Side-chain edits in a minibinder against a PF12668 family protein

The target was a PF12668 family protein from Bacillota, possibly a single domain of it.

Target sequence: MLNELIFFEVRIFRMFCEKLQVSSADTNKLFETYGVWKYIEDTYDMLSLSSDECAVNDIVEMLKINGVKLEGVVCNKLEAVTDKSTEQERFCADLILTDAIMDMADEEGISWQETRHKILNPEAYKALYDFEAGLWETGPDYFRYFYKTCSINESKL

Starting binder sequence: MSSYEELLEFVVEEVDGKYSYEEVEEALDEAIEYLRSYGFDLDPKIIIIAAINFAYINFGRPPRR

Predicted structure:
Amino acid sequence: MLNELIFFEVRIFRMFCEKLQVSSADTNKLFETYGVWKYIEDTYDMLSLSSDECAVNDIVEMLKINGVKLEGVVCNKLEAVTDKSTEQERFCADLILTDAIMDMADEEGISWQETRHKILNPEAYKALYDFEAGLWETGPDYFRYFYKTCSINESKL
Amino acid sequence: MSSYEELLEFVVEEVDGKYSYEEVEEALDEAIEYLRSYGFDLDPKIIIIAAINFAYINFGRPPRR
């Protein structure tokens, strides 16, 4: 069964990175530092009743209230997804990432939140959302293999 | 352009016997429903990819043996 909360978090995280032009690594750090993940999870029933754009706006407001400087990347009004030509690729990538988080957490015997933290930082995340690379059309098994390969290479630095 | 039965046959072949015909059919129906909820045109390539992902989510990884 699709974990609707994980899928929601994957979508919201992507939209935040895209609209605010912040890297996945920096966004993950912000969300951990200021309790954004907990906020999403505690208020999911309310956030999920509105649009994804509204949820991103709420998170931006929460960060501003906590003193995070977002002035250099102004996104006070979120419109529909800015590039509709890649909406379907985004959907498939979000599903693959959701699948990978659930499956890797189960395999390693850790929380899906801990798995989320690991998977949102590496170059594999960037490659998944670079749609010319074609990872969005491969499926969760291949993406997990790709992620593990990238993680091994990164650990050598 | 592609009928439902053509999509179903394609997904059954792509999963290479990992799931029953009925499991693939359920995953394909779910994929079509989700794509419609997002307002997408039902592109066959996207439907197939989504169906494979839903099969994996719903029915799990292949056995480890």
């Amino acid at each position: 069964m699709l974990n609707e909360l994980i899928f929601f978090e994957v979508r919201i995280f992507r939209m935040f990175c895209e609209k605010l032009q912040v890297s996945s690594a920096d966004t993950n750090k912000l969300f951990e530092t200021y309790g954004v993940w907990k906020y999403i999870e505690d208020t999911y029933d309310m956030l999920s009743l509105s649009s994804d754009e509204c949820a991103v706006n709420d998170i931006v407001e929460m960060l501003k209230i906590n003193g995070v400087k977002l002035e250099g990347v102004v996104c006070n009004k979120l419109e529909a997804v800015t590039d509709k030509s890649t909406e379907q690729e985004r959907f498939c990538a979000d599903l693959i990432l959701t699948d990978a988080i659930m499956d890797m957490a189960d395999e390693e015997g850790i929380s899906w939140q801990e798995t989320r933290h690991k998977i949102l930082n590496p170059e594999a995340y960037k490659a998944l959302y670079d749609f010319e690379a074609g990872l969005w059309e491969t499926g969760p098994d291949y993406f997990r293999y790709f992620y593990k390969t990238c993680s091994i290479n990164e650990s050598k630095l | 352009m592609s009928s439902y039965e053509e999509l179903l046959e394609f997904v059954v072949e792509e999963v290479d016997g990992k799931y029953s015909y009925e499991e693939v059919e359920e995953a394909l129906d779910e994929a079509i429903e989700y794509l419609r909820s997002y307002g997408f045109d039902l592109d066959p390539k996207i439907i197939i990819i989504a169906a494979i992902n839903f099969a994996y989510i719903n029915f799990g990884r292949p056995p480890r043996r």

The target's site combined hydrophobic helical residues (Phe7, Phe91, Cys92, Leu95, Met102), acidic ones (Glu4, Asp99, Asp103, Asp106, Asp141) and loops bearing Met1, Leu2, Trp136 and Glu137. All structures and binding effects described here, however plausible, were computed rather than measured. Each candidate was made by editing the current lead, initially the starting binder, and was compared with it.

(1) Changing arginine 61 to proline, in the loop after binder helix 3, was predicted to be neutral. Neither the starting binder nor this candidate could be placed reliably on the target, so no contacts could be compared. The edit was dropped.

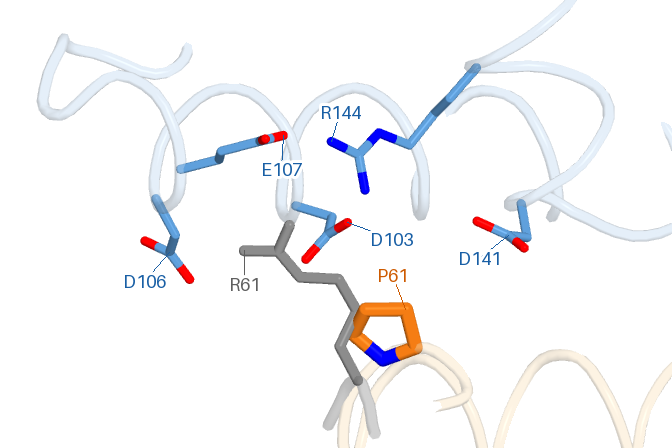
Arginine 61 to proline near target Asp103, Asp106 and Asp141, with the old side chain gray, the new one orange and target residues blue. The close-ups each come from a single predicted structure, whose polar contacts are dashed; the text goes by what most predictions agree on, which may be fewer bonds.

(2) The edit of tyrosine 56 to lysine, in helix 3, left predicted binding about the same. The lysine formed salt bridges with target Asp103 and Asp141 but also approached the like-charged Arg144, which may have offset them. It was not kept.

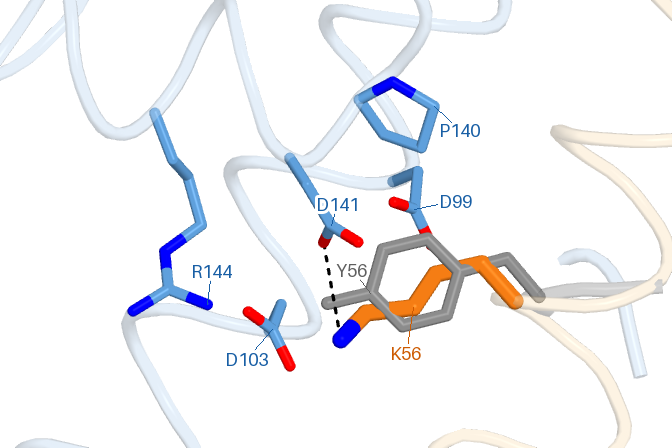
Tyrosine 56 to lysine among target Asp99, Asp103, Asp141 and Arg144.

(3) With leucine 35 to valine in helix 2 and asparagine 58 to phenylalanine in helix 3, the modelled interaction hardly changed. The binder's position remained uncertain, and both edits were set aside.

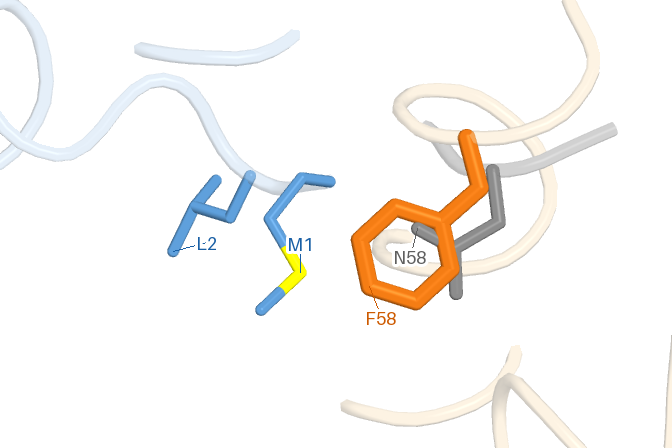
Asparagine 58 to phenylalanine beside target Met1 and Leu2.

(4) Phenylalanine 40 to methionine, in the loop between helices 2 and 3, was predicted to be neutral. The flexible side chain lay against target Glu87, Gln88 and Phe91, but these contacts brought no clear advantage, and the current lead stood.

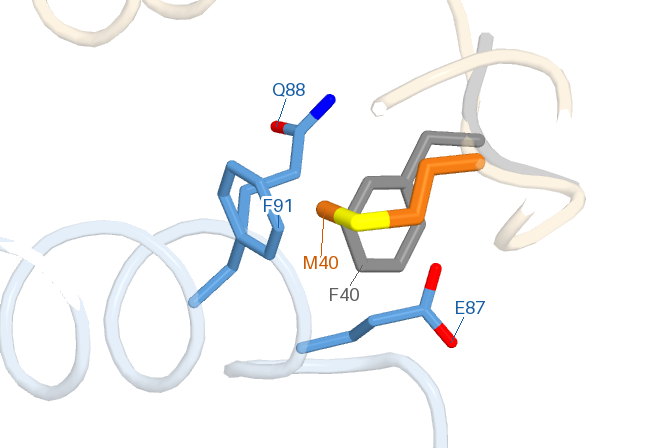
Phenylalanine 40 to methionine with target Glu87, Gln88 and Phe91.

(5) Changing tyrosine 56 to aspartate made little difference to predicted binding. The carboxylate touched target Pro140 and sat near Asp99 and Asp141, where repulsion would be expected. Neither charge at this position had improved on the starting binder, so tyrosine stayed.

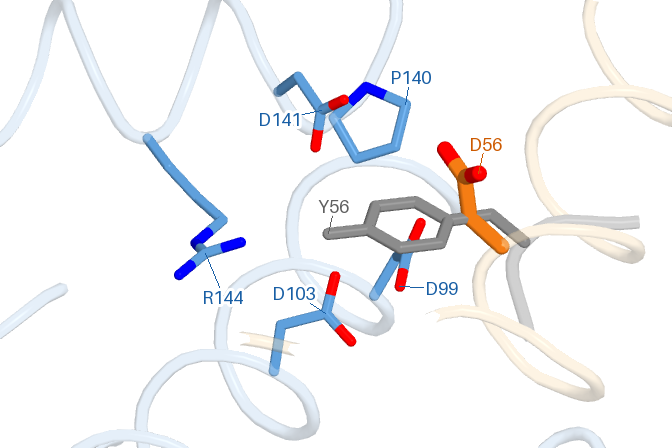
Tyrosine 56 to aspartate near target Asp99, Pro140 and Asp141.

(6) Phenylalanine 40 to histidine, together with isoleucine 46 to tyrosine in helix 3, was predicted to diminish binding. Both added polarity at hydrophobic positions, but without a dependable bound structure the cause stayed unclear. Both were rejected.

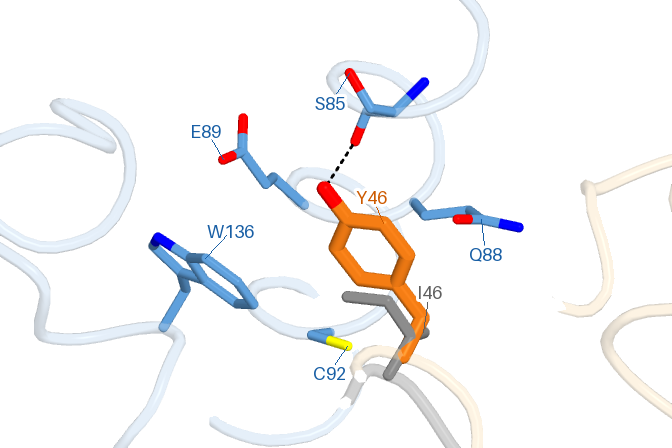
Isoleucine 46 to tyrosine near target Gln88, Cys92 and Trp136.

(7) A candidate combining isoleucine 46 to glutamine with alanine 50 to lysine was less likely to bind, by the model, and was discarded. Again no bound arrangement was reliable. Polar groups on this face of helix 3 may have been costly to bury, although neither edit was tested alone.

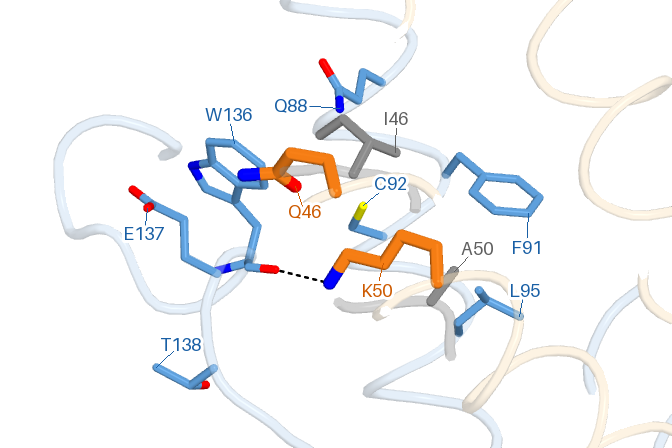
Isoleucine 46 to glutamine and alanine 50 to lysine near target Cys92, Leu95 and Trp136.

(8) Changing phenylalanine 40 to leucine was predicted to boost binding, and this candidate became the current lead. The binder now had a defined position, with leucine resting against target Glu87 and Phe91. Since methionine had reached the same residues without benefit, leucine's compact, branched shape probably mattered as well as its hydrophobicity.

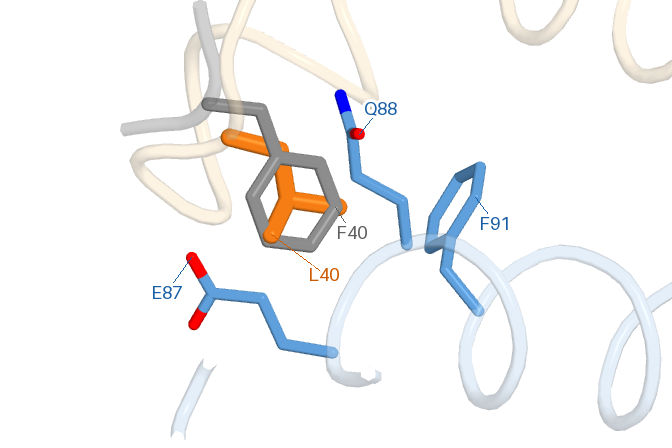
Phenylalanine 40 to leucine beside target Glu87, Gln88 and Phe91.

(9) Tyrosine 34 to phenylalanine in helix 2, with asparagine 53 to glutamate in helix 3, was predicted to be strongly deleterious. The tyrosine had contacted target Leu2, Phe7 and Phe91 and hydrogen-bonded to Glu4, while the asparagine had touched Leu95. The candidate could no longer be placed reliably and was dropped. Either the missing hydroxyl or the new charge near target Leu95 and Asp99 could have been responsible.

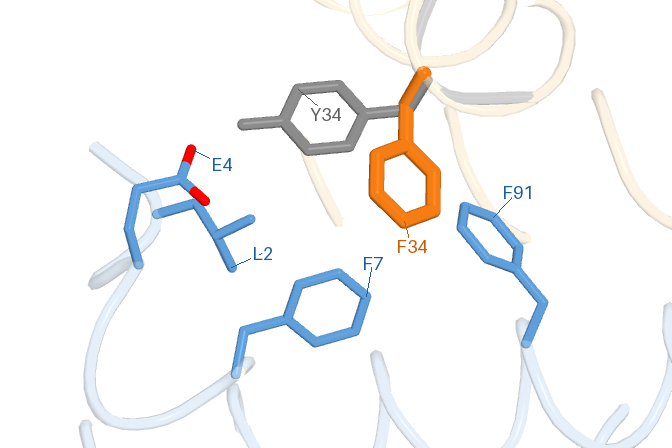
Tyrosine 34 to phenylalanine, overlaid on the earlier design's bound position, with target Leu2, Glu4, Phe7 and Phe91.

(10) After isoleucine 49 to asparagine in helix 3 and arginine 61 to proline, the modelled interaction got weaker. The isoleucine had met target Cys92, Trp136 and Glu137, whereas asparagine kept only Glu137, and binder Lys45 now reached Trp136. Proline removed a positive charge near target Arg144 but only grazed Asp141. Lost hydrophobic contact was a plausible, unisolated cause, and neither edit was kept.

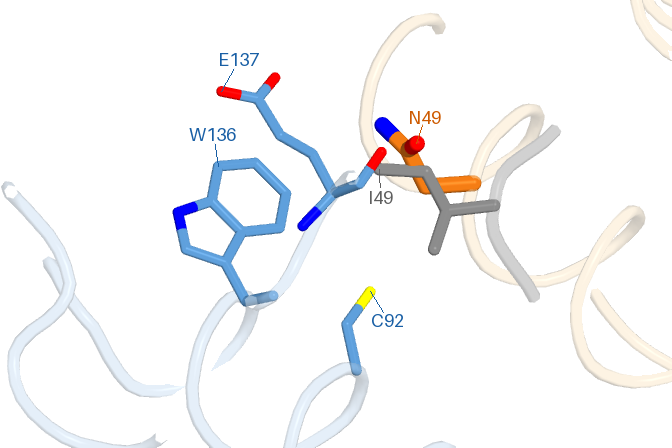
Isoleucine 49 to asparagine with target Cys92, Trp136 and Glu137.

(11) Isoleucine 57 to methionine, in helix 3, was predicted to strengthen binding and was carried forward. The backbone hydrogen bond to target Met1 persisted, as did contacts with Leu2 and Asp99. The longer side chain exchanged its packing against Met1 for Thr98 and Met102. This reach apparently outweighed the loss of binder Tyr56's hydrogen bond to target Asp103.

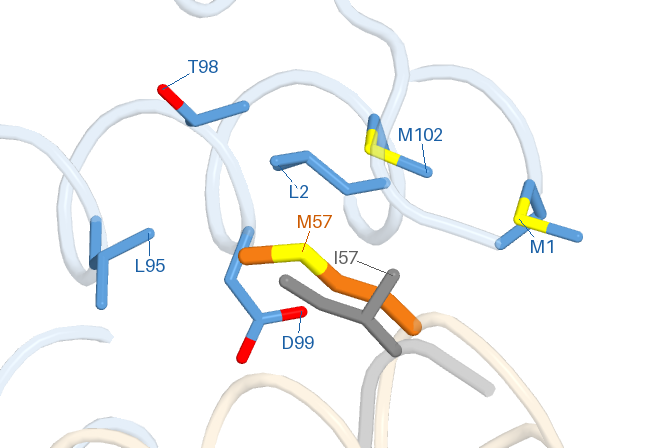
Isoleucine 57 to methionine among target Met1, Leu2, Thr98, Asp99 and Met102.

(12) Changing isoleucine 46 to leucine was predicted to weaken binding, so isoleucine remained. Of the target's Gln88, Cys92 and Trp136, leucine retained contact only with Gln88, and binder Asp41 lost its backbone hydrogen bond to that residue. As the two side chains are isomers, the position of the branch appeared to matter.

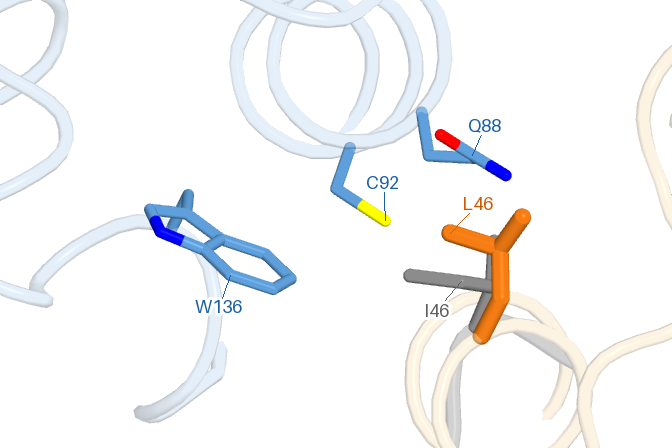
Isoleucine 46 to leucine with target Gln88, Cys92 and Trp136.

(13) With phenylalanine 54 to tyrosine, in helix 3, the binder was far less likely to bind, by the model. The ring had lain against target Leu2 and Leu95, and the candidate had no dependable bound position. A hydroxyl probably found neither room nor a partner among these leucines. The edit was rejected.

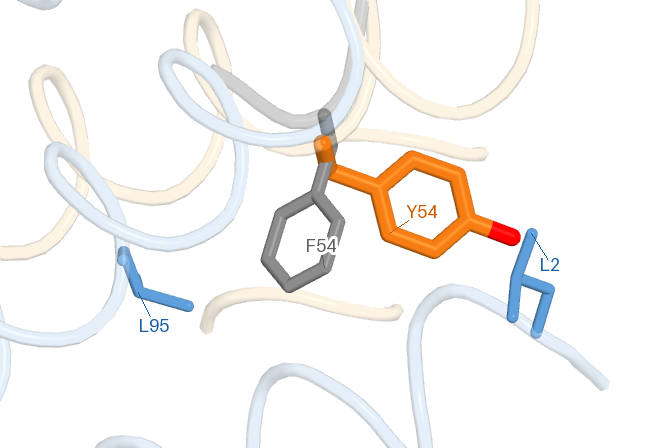
Phenylalanine 54 to tyrosine beside target Leu2 and Leu95.

(14) Lysine 45 to arginine and tyrosine 56 to histidine, both in helix 3, were together predicted to be beneficial. Arginine preserved the salt bridge to target Glu137, while histidine hydrogen-bonded to Asp103 where tyrosine had bonded to Asp141. Binder Lys18 now paired with target Asp141, and binder Arg61 with Asp106, although binder Asn53 lost some packing. The smaller ring may have allowed this rearrangement, but the comparison could not separate the edits. Both entered the current lead.

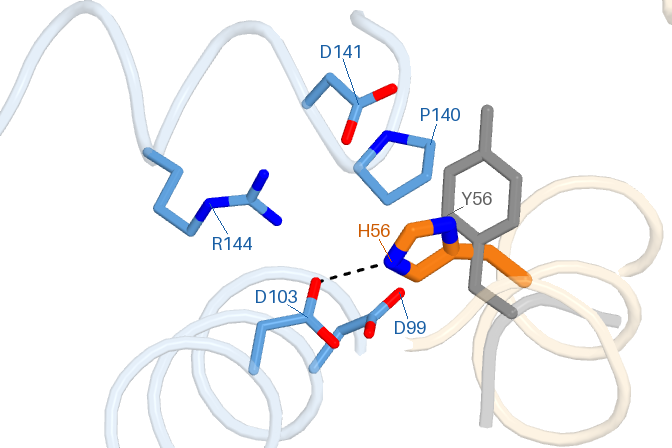
Tyrosine 56 to histidine near target Asp99, Asp103, Pro140 and Asp141.

(15) Changing leucine 40 to phenylalanine, the original residue, was predicted to diminish binding sharply. The ring touched the same target residues, Glu87 and Phe91. Despite some gains elsewhere, however, binder Asp41 lost its bond to target Gln88, Ile46 lost target Trp136, and Phe54 lost target Leu95. The bulkier residue seemed to unseat its neighbours, and leucine was retained.

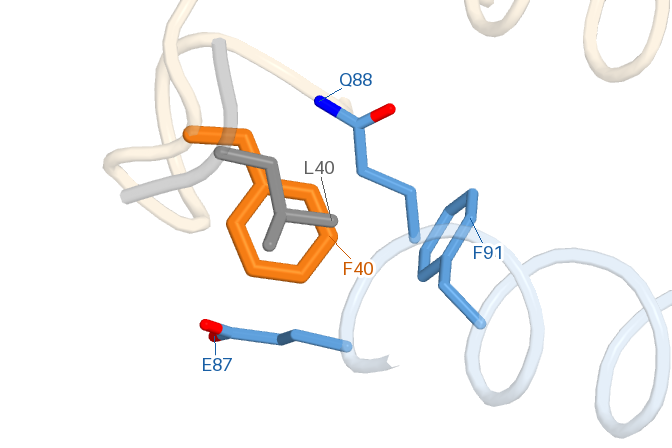
Leucine 40 to phenylalanine with target Glu87, Gln88 and Phe91.

(16) The modelled interaction got much weaker on changing asparagine 53 to tyrosine. Asparagine had only brushed the target, whereas tyrosine pressed against its Leu95, Thr98 and Asp99. The binder shifted, and its Tyr34 lost target Leu2 and the hydrogen bond to Glu4. The ring was probably too large for the original arrangement, and the edit was discarded.

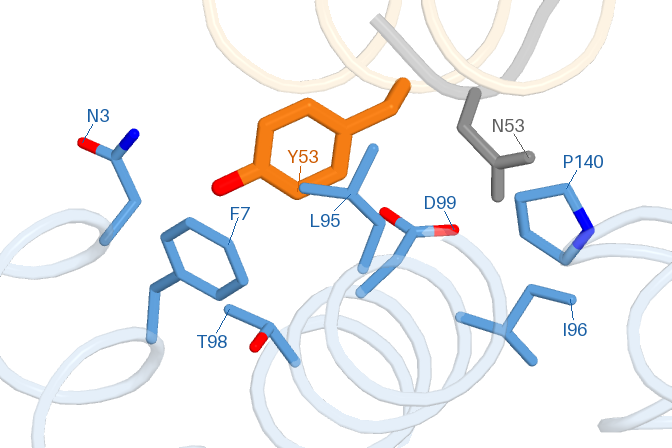
Asparagine 53 to tyrosine near target Leu95, Thr98 and Asp99.

(17) Two loop edits, aspartate 41 to glutamate and arginine 61 to isoleucine, were jointly predicted to boost binding and were adopted. Glutamate kept the backbone hydrogen bond to target Gln88. Isoleucine lay against target Met102, Asp103 and Asp106, giving up arginine's salt bridges to both aspartates. Binder His56 gained a hydrogen bond to target Asp99 and Met57 regained target Met102, while Arg45 lost its salt bridge. Closer packing may have compensated for the lost ion pairs, though neither edit could be credited alone.

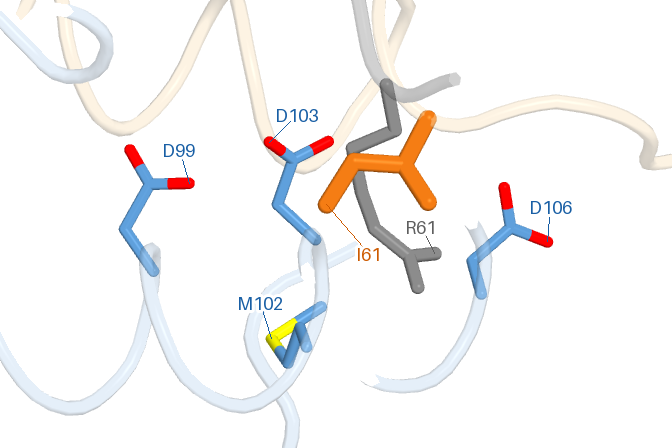
Arginine 61 to isoleucine beside target Met102, Asp103 and Asp106.

(18) Histidine 56 to tyrosine was predicted to weaken binding greatly and was not kept. Tyrosine touched the same target residues but hydrogen-bonded to Asp103 instead of Asp99. Binder Met57 lost target Leu95, and binder Ile61 lost target Met102 and Asp103, suggesting that the longer side chain held this end of the binder away. In this background, histidine itself mattered.

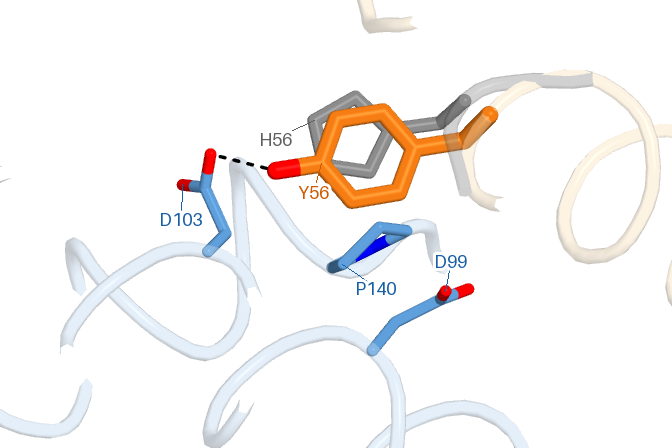
Histidine 56 to tyrosine with target Asp99, Asp103 and Pro140.

Candidate 17 was the best overall, carrying Leu40, Glu41, Arg45, His56, Met57 and Ile61. It had a well-defined modelled interface and was predicted to bind far better than the starting binder.

Final binder sequence: MSSYEELLEFVVEEVDGKYSYEEVEEALDEAIEYLRSYGLELDPRIIIIAAINFAHMNFGIPPRR

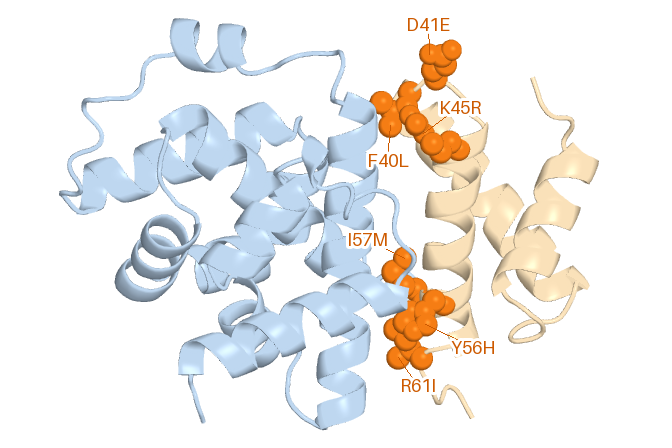
The final complex, with the target pale blue, the binder pale orange and side chains that differ from the start as orange spheres.

The predictions favored closely fitted hydrophobic side chains on the binder: leucine at 40 against target Phe91, isoleucines at 46 and 49 against Cys92 and Trp136, phenylalanine at 54 against Leu2 and Leu95, and methionine at 57 reaching Met102. At the acidic patch they favored a compact hydrogen-bonding histidine at 56, with a small residue at 53. Support for Ile49, Ile61, Glu41 and Arg45 came only from paired edits. Binder Tyr34 and Tyr38 supplied rings for target Phe91 and hydrogen bonds to Glu4 and Arg11, while binder Lys18 paired with target Asp141. The changes to avoid, by the model, were phenylalanine at 40, tyrosine at 53, 54 or 56, leucine at 46 and, less certainly, polar residues at 46, 49 and 50. Overall, fit appeared to count for more than added bulk or salt bridges.